# A nanobody against N-acetylmuramoyl-L-alanine amidase

The surface this nanobody covers on N-acetylmuramoyl-L-alanine amidase is mostly loops, with some helix, and it mixes tryptophans with aspartates and histidines. Every structure and outcome here is computed, and none comes from a binding measurement.

Target sequence: MPSRRNLLKTIGAAGTAGLGAVAFSGTAAAKPTVHWQPADSSNYTAADRGAGLIDWVIIHTVQGSASSAANWFQDPDADVSAHYIVAEDGYKYQSVSDINIAWHAGDWDYNKYSVGIEHGGYVSGTYEEAQYEASAKLASWLCDQYGVPKQHPTSVPSDAANPANGGIIGHSQVPSSSHTDPGSNWDWDHYIDLVNSY

Starting nanobody: EVKLVESGGGLVQPGGSLRLSCAASGFPVGFNYMGWYRQTPGKQRDLVADITYDGNIKYGDSVKGRFTISRDNTKNTVYLQMNSLKPEDTAVYYCARITSGGGPRKVYWGQGTQVTVSS

Numbering is sequential along each chain, not an antibody scheme. Initially, CDR1 lays F27, P28 and F31 against the target's helical W72. CDR2 meets target Q63 and the S178–D181 loop, while CDR3 reaches from target D79 to W103 and N111. Each variant is built on the best design so far, the template.

## 1. Y33→D

With Y33→D in CDR1, predicted affinity is far higher. The tyrosine has no stable partner, whereas the aspartate hydrogen-bonds to target H179, and binder T52 settles against target S178 and H179. A short acceptor seems to suit this histidine, outweighing the loss of a hydrogen bond to target D181 and a salt bridge to D79. This variant becomes the template.

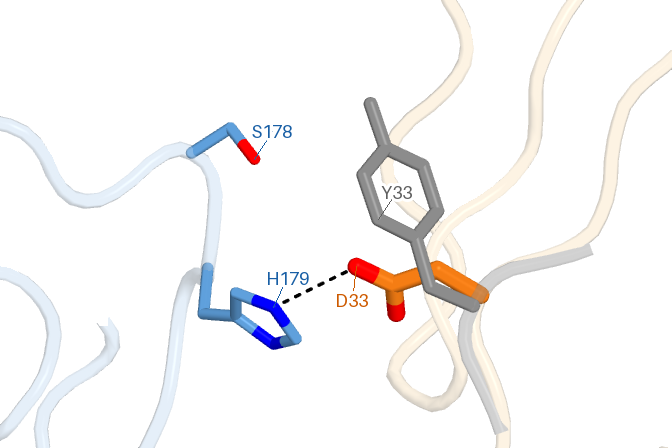
Y33→D beside target S178 and H179, with the old side chain gray, the new one orange and target residues blue. In every panel, a dashed line is a polar contact in that particular model; the text counts only contacts that most of the models share.

## 2. S100→F, G102→R, R105→E

The CDR3 combination S100→F, G102→R and R105→E is inferior by the score. F100 rests on target G106 and H179, and R102 on target W103 and W108, while position 105 stays unengaged. However, binder G101 loses its backbone hydrogen bonds to target H104, A105 and G106. That may be the cost, though no single change can be blamed.

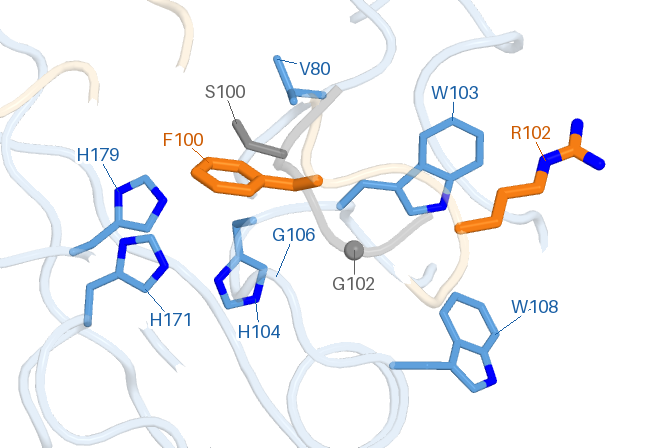
S100→F and G102→R among target W103, G106, W108 and H179.

## 3. S100→D

The modelled interface deteriorates with S100→D. Serine grazes target G106 and H179, and aspartate grazes only G106. So small a difference explains little, although a charge without a partner may be unwelcome here.

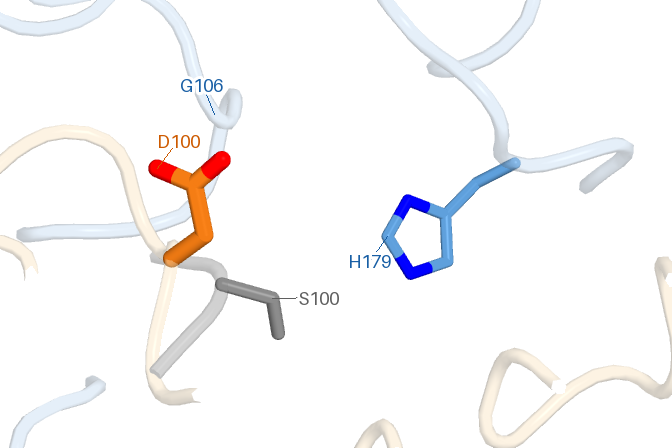
S100→D near target G106 and H179.

## 4. G102→Q

G102→Q is superior by the score and is carried forward. Glutamine lies against target W103, and the backbone exchanges a hydrogen bond with target N111 for one with the main chain of W108. Binder D33 and D54 also gain packing, on target H179 and V123 respectively. Together these apparently offset contacts lost by binder G101 and P104.

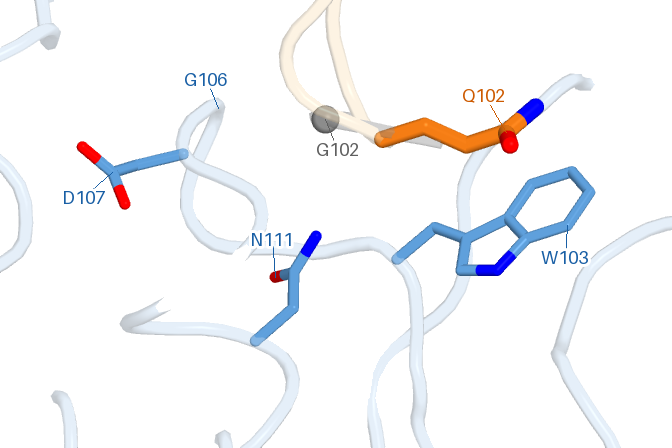
G102→Q with target W103, G106, D107 and N111.

## 5. F31→H, S100→T, Q102→G

Combining F31→H, S100→T and Q102→G gives much lower predicted affinity. F31 fills a largely nonpolar patch of target V62, S68, A69 and W72, which the more polar histidine only skims. T100 picks up target H179, but G102 gives up the glutamine's hold on target W103 and W108. Losing the phenyl ring plausibly matters, though this variant also undoes the previous gain.

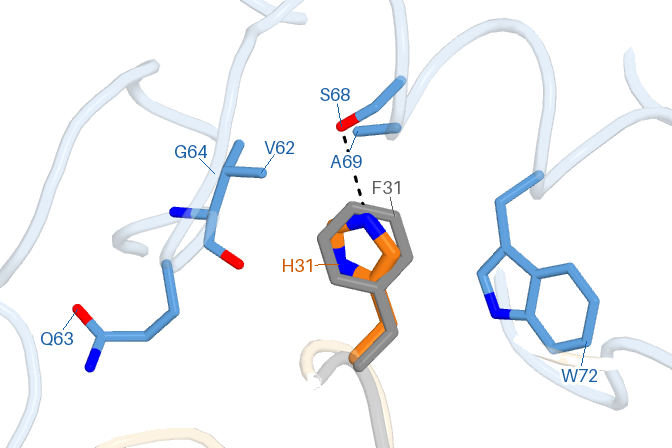
F31→H facing target V62, S68, A69 and W72.

## 6. G30→L

G30→L in CDR1 is far inferior by the score. The glycine just brushes target Q63, and the leucine variant cannot be placed reliably. The loop may need glycine's small size or backbone freedom, but there are no dependable new contacts to confirm that.

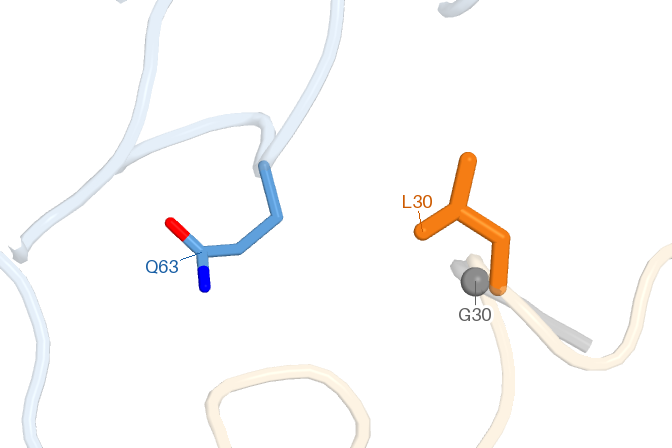
G30→L near target Q63.

## 7. P28→W

After P28→W, predicted affinity is much lower. Proline sits against target W72 and restricts the CDR1 backbone. A bulky indole could upset both roles, though the resulting pose is too uncertain to tell.

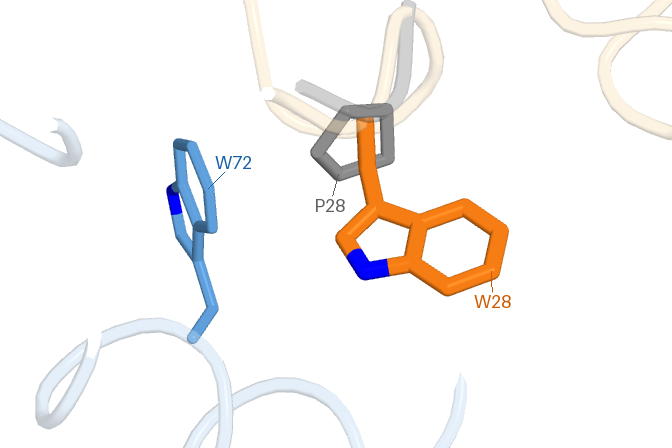
P28→W beside target W72.

## 8. G30→F

With G30→F, the modelled interface deteriorates sharply. The ring makes only glancing contact with target Q63, G64 and S68. Meanwhile binder D54 leaves target V123, and binder Q102 loses its backbone bond to target W108. Taken with the leucine result, this suggests that bulk at position 30 disturbs how the nanobody sits.

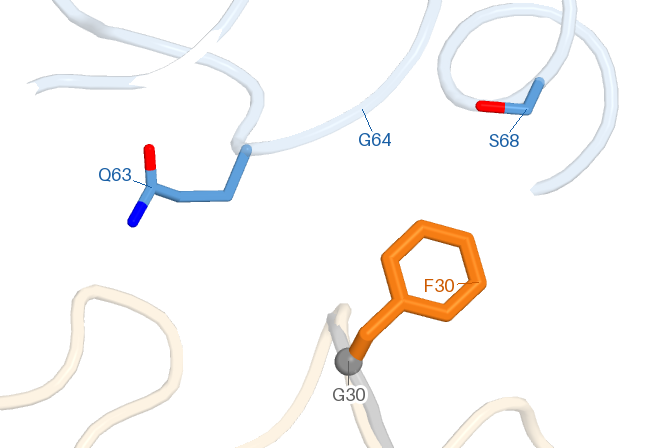
G30→F with target Q63, G64 and S68.

## 9. Q102→P

By the score, Q102→P is far inferior. Proline still touches target W103, but the backbone bond to W108 disappears, as do those from binder G101 to target G106 and N111. Proline lacks an amide hydrogen and constrains the chain, which probably spoils this turn's hydrogen bonding.

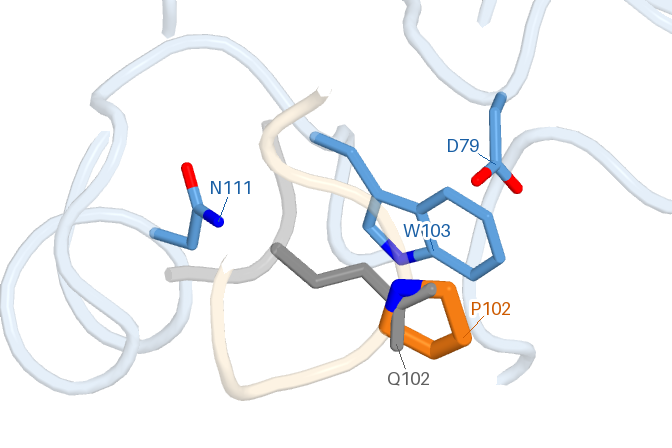
Q102→P with target D79, W103 and N111.

## 10. S100→F, G101→K, P104→V

Together, S100→F, G101→K and P104→V improve the modelled interface greatly, and all three enter the template. F100 presses on target G106, K101 lies against target D79 and W103, and V104 has no lasting contact. The backbone hydrogen bonds from binder positions 101 and 102 go, along with the salt bridge from binder K106 to target D79.

CDR3 thus seems to trade polar bonds for side-chain packing. Lysine, a hydrocarbon stem with a positive tip, is a reasonable match for an indole and a carboxylate, although this variant alone cannot divide the credit.

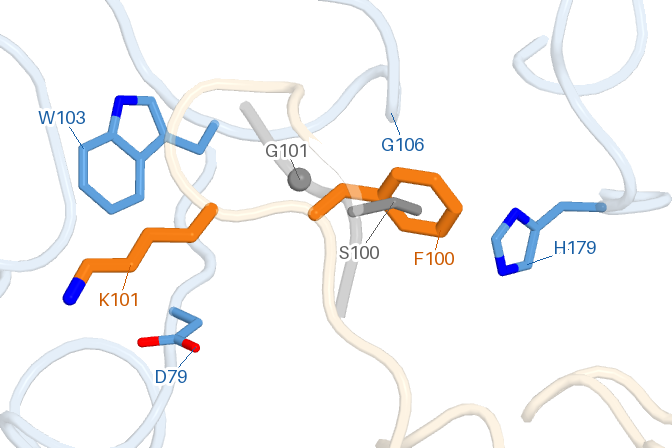
G101→K and S100→F near target D79, W103, G106 and H179, with the old binder laid onto the new pose.

## 11. N32→F

Predicted affinity falls steeply with N32→F in CDR1. Asparagine makes only marginal contact with target W72. An aromatic neighbor might stack there in principle, but the variant has no trustworthy pose, so contacts cannot explain the loss.

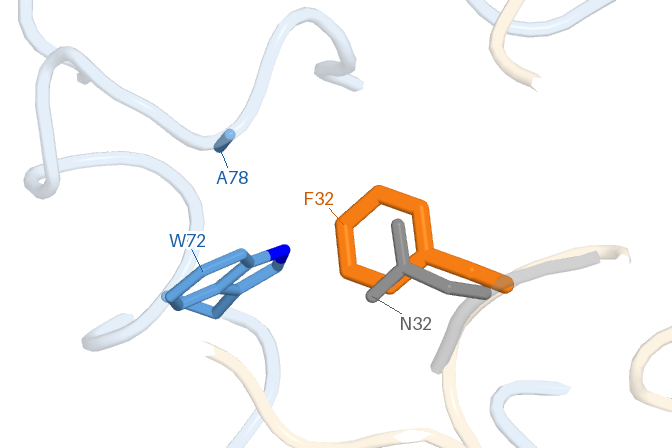
N32→F near target W72 and A78.

## 12. T52→I, Y53→K, F100→L

The variant carrying T52→I, Y53→K and F100→L is inferior by the score. K53 gains a salt bridge to target E118 and a hydrogen bond to the V62 backbone, and L100 keeps target G106. Yet CDR2 loosens elsewhere: position 52 loses target S178, position 53 loses H179, and binder D54 loses target V123, H179 and its bond to D181. The new polar contacts apparently do not repay this, though the changes are not separated.

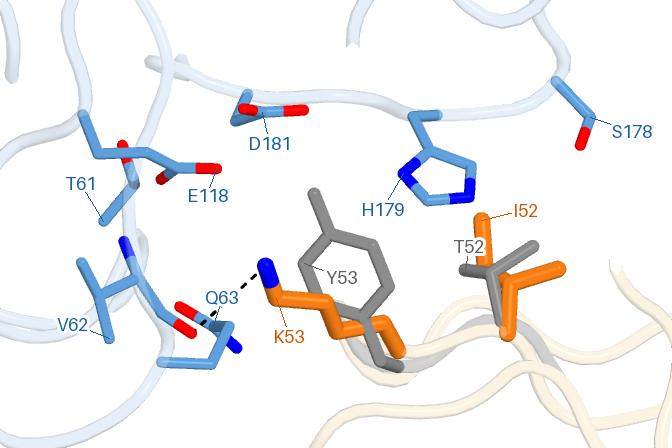
Y53→K and T52→I among target V62, Q63, E118, S178 and H179.

## 13. D33→T

D33→T makes the modelled interface deteriorate markedly. Threonine scarcely reaches target H179, where aspartate both packs and hydrogen-bonds. Binder D54 picks up a bond to that histidine but slips off target V123. The result supports a specific role for the carboxylate at 33, beyond simply being smaller than tyrosine.

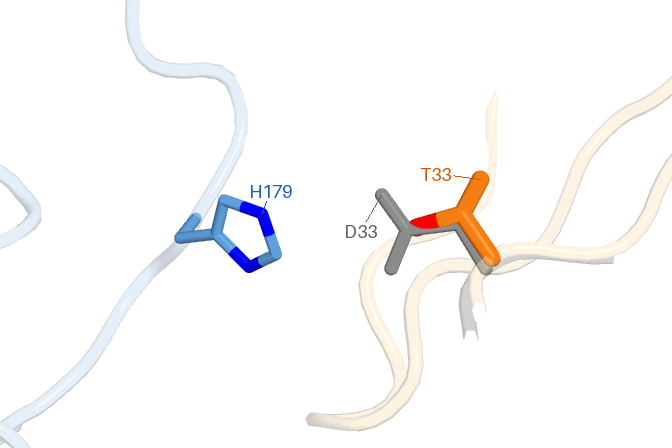
D33→T beside target H179.

## 14. Q102→G

Q102→G leaves predicted affinity about the same, and the template keeps glutamine. Packing on target W103 and W108 fades, while binder K101 gains a salt bridge to target D79, perhaps in compensation. The advantage glutamine shows in variant 4 therefore seems to depend on the surrounding loop.

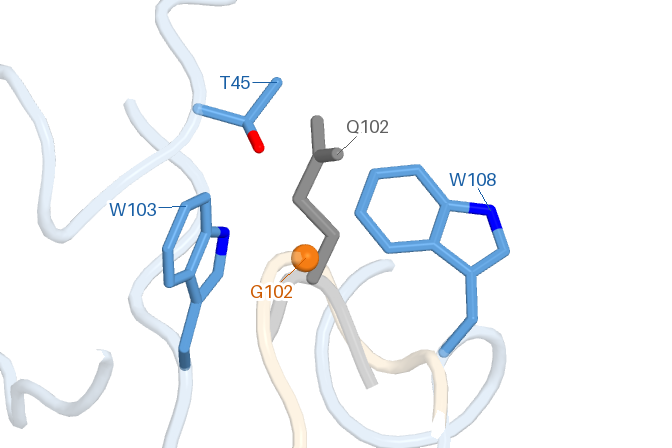
Q102→G with target T45, W103 and W108.

## 15. K101→S

With K101→S, predicted affinity is lower. Serine hardly reaches target D79 and W103, both of which lysine contacts. This single change suggests that lysine's reach contributes to the gain in variant 10.

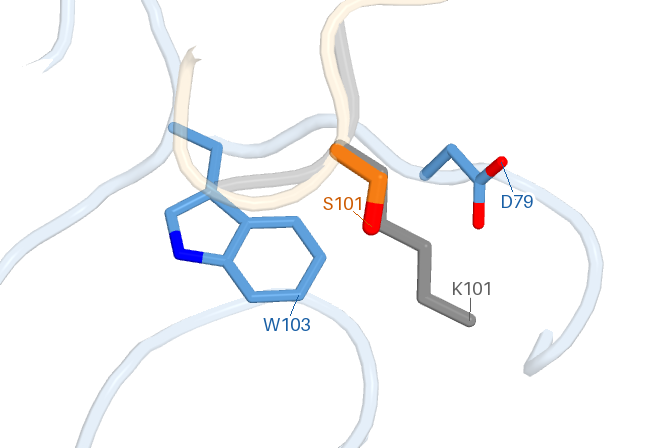
K101→S near target D79 and W103.

## 16. T52→R

T52→R in CDR2 proves far inferior by the score. Arginine stays against target H179 and hydrogen-bonds to S178, where threonine packs. Binder D54 gains a bond to target Q63 but loses V123 and the D181 backbone. The long side chain may push CDR2 out of position.

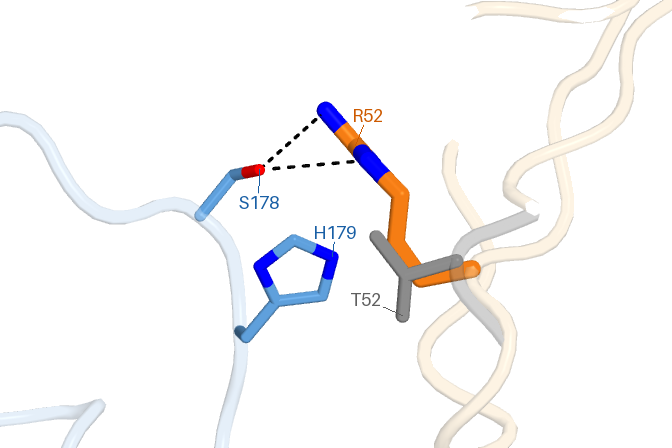
T52→R beside target S178 and H179.

## 17. G30→K, T99→G, K106→R

Predicted affinity is far lower for G30→K, T99→G and K106→R together, and no reliable pose emerges. Glycine removes the T99 side chain, which sits against target D79, whereas binder K106 has little contact to lose. Lysine also puts bulk at position 30 again. Either that bulk or the missing threonine could be responsible.

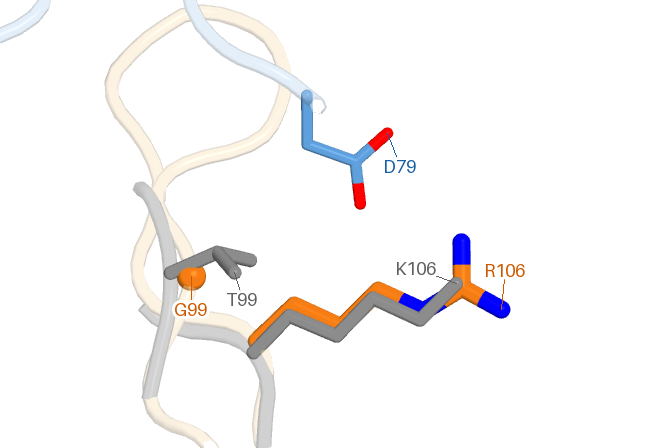
T99→G and K106→R near target D79.

## The final design and what the target asks for

The best design is variant 10, which carries Y33→D, S100→F, G101→K, G102→Q and P104→V. It is far superior to the start by the score, and its interface is predicted with confidence.

Final sequence: EVKLVESGGGLVQPGGSLRLSCAASGFPVGFNDMGWYRQTPGKQRDLVADITYDGNIKYGDSVKGRFTISRDNTKNTVYLQMNSLKPEDTAVYYCARITFKQGVRKVYWGQGTQVTVSS

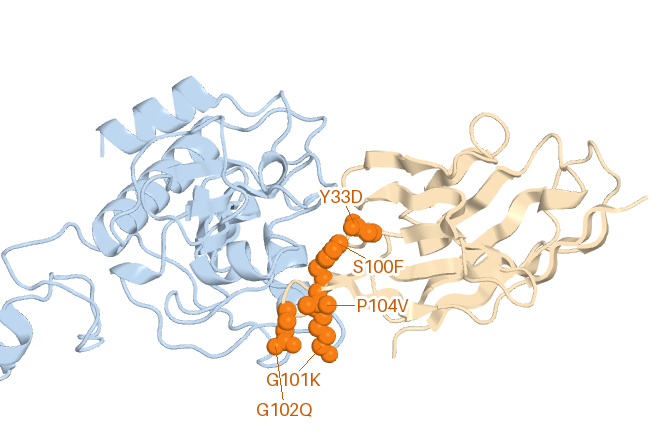
The final complex, with the target pale blue, the binder pale orange and side chains that differ from the start as orange spheres.

Around target W72, the predictions favor the nonpolar rings of binder F27, P28 and F31. At the target's H179 loop they favor aspartate at binder position 33 and a compact threonine at 52, with Y53, D54 and N56 supplying packing and hydrogen bonds.

In CDR3, the polar side chains of R97, T99 and Y108 hold the target's D77–D79 stretch, and a long lysine at 101 is preferred over serine against target D79 and W103. Binder F100 covers target G106, though its own contribution is untested, and glutamine at 102 appears optional in the final loop.

The predictions disfavor bulky replacements at binder positions 28, 30, 32 and 52 and, in the earlier CDR3 arrangement, aspartate at 100 or proline at 102. They also argue against adding a polar contact in CDR2 at the expense of its existing fit to the H179 loop.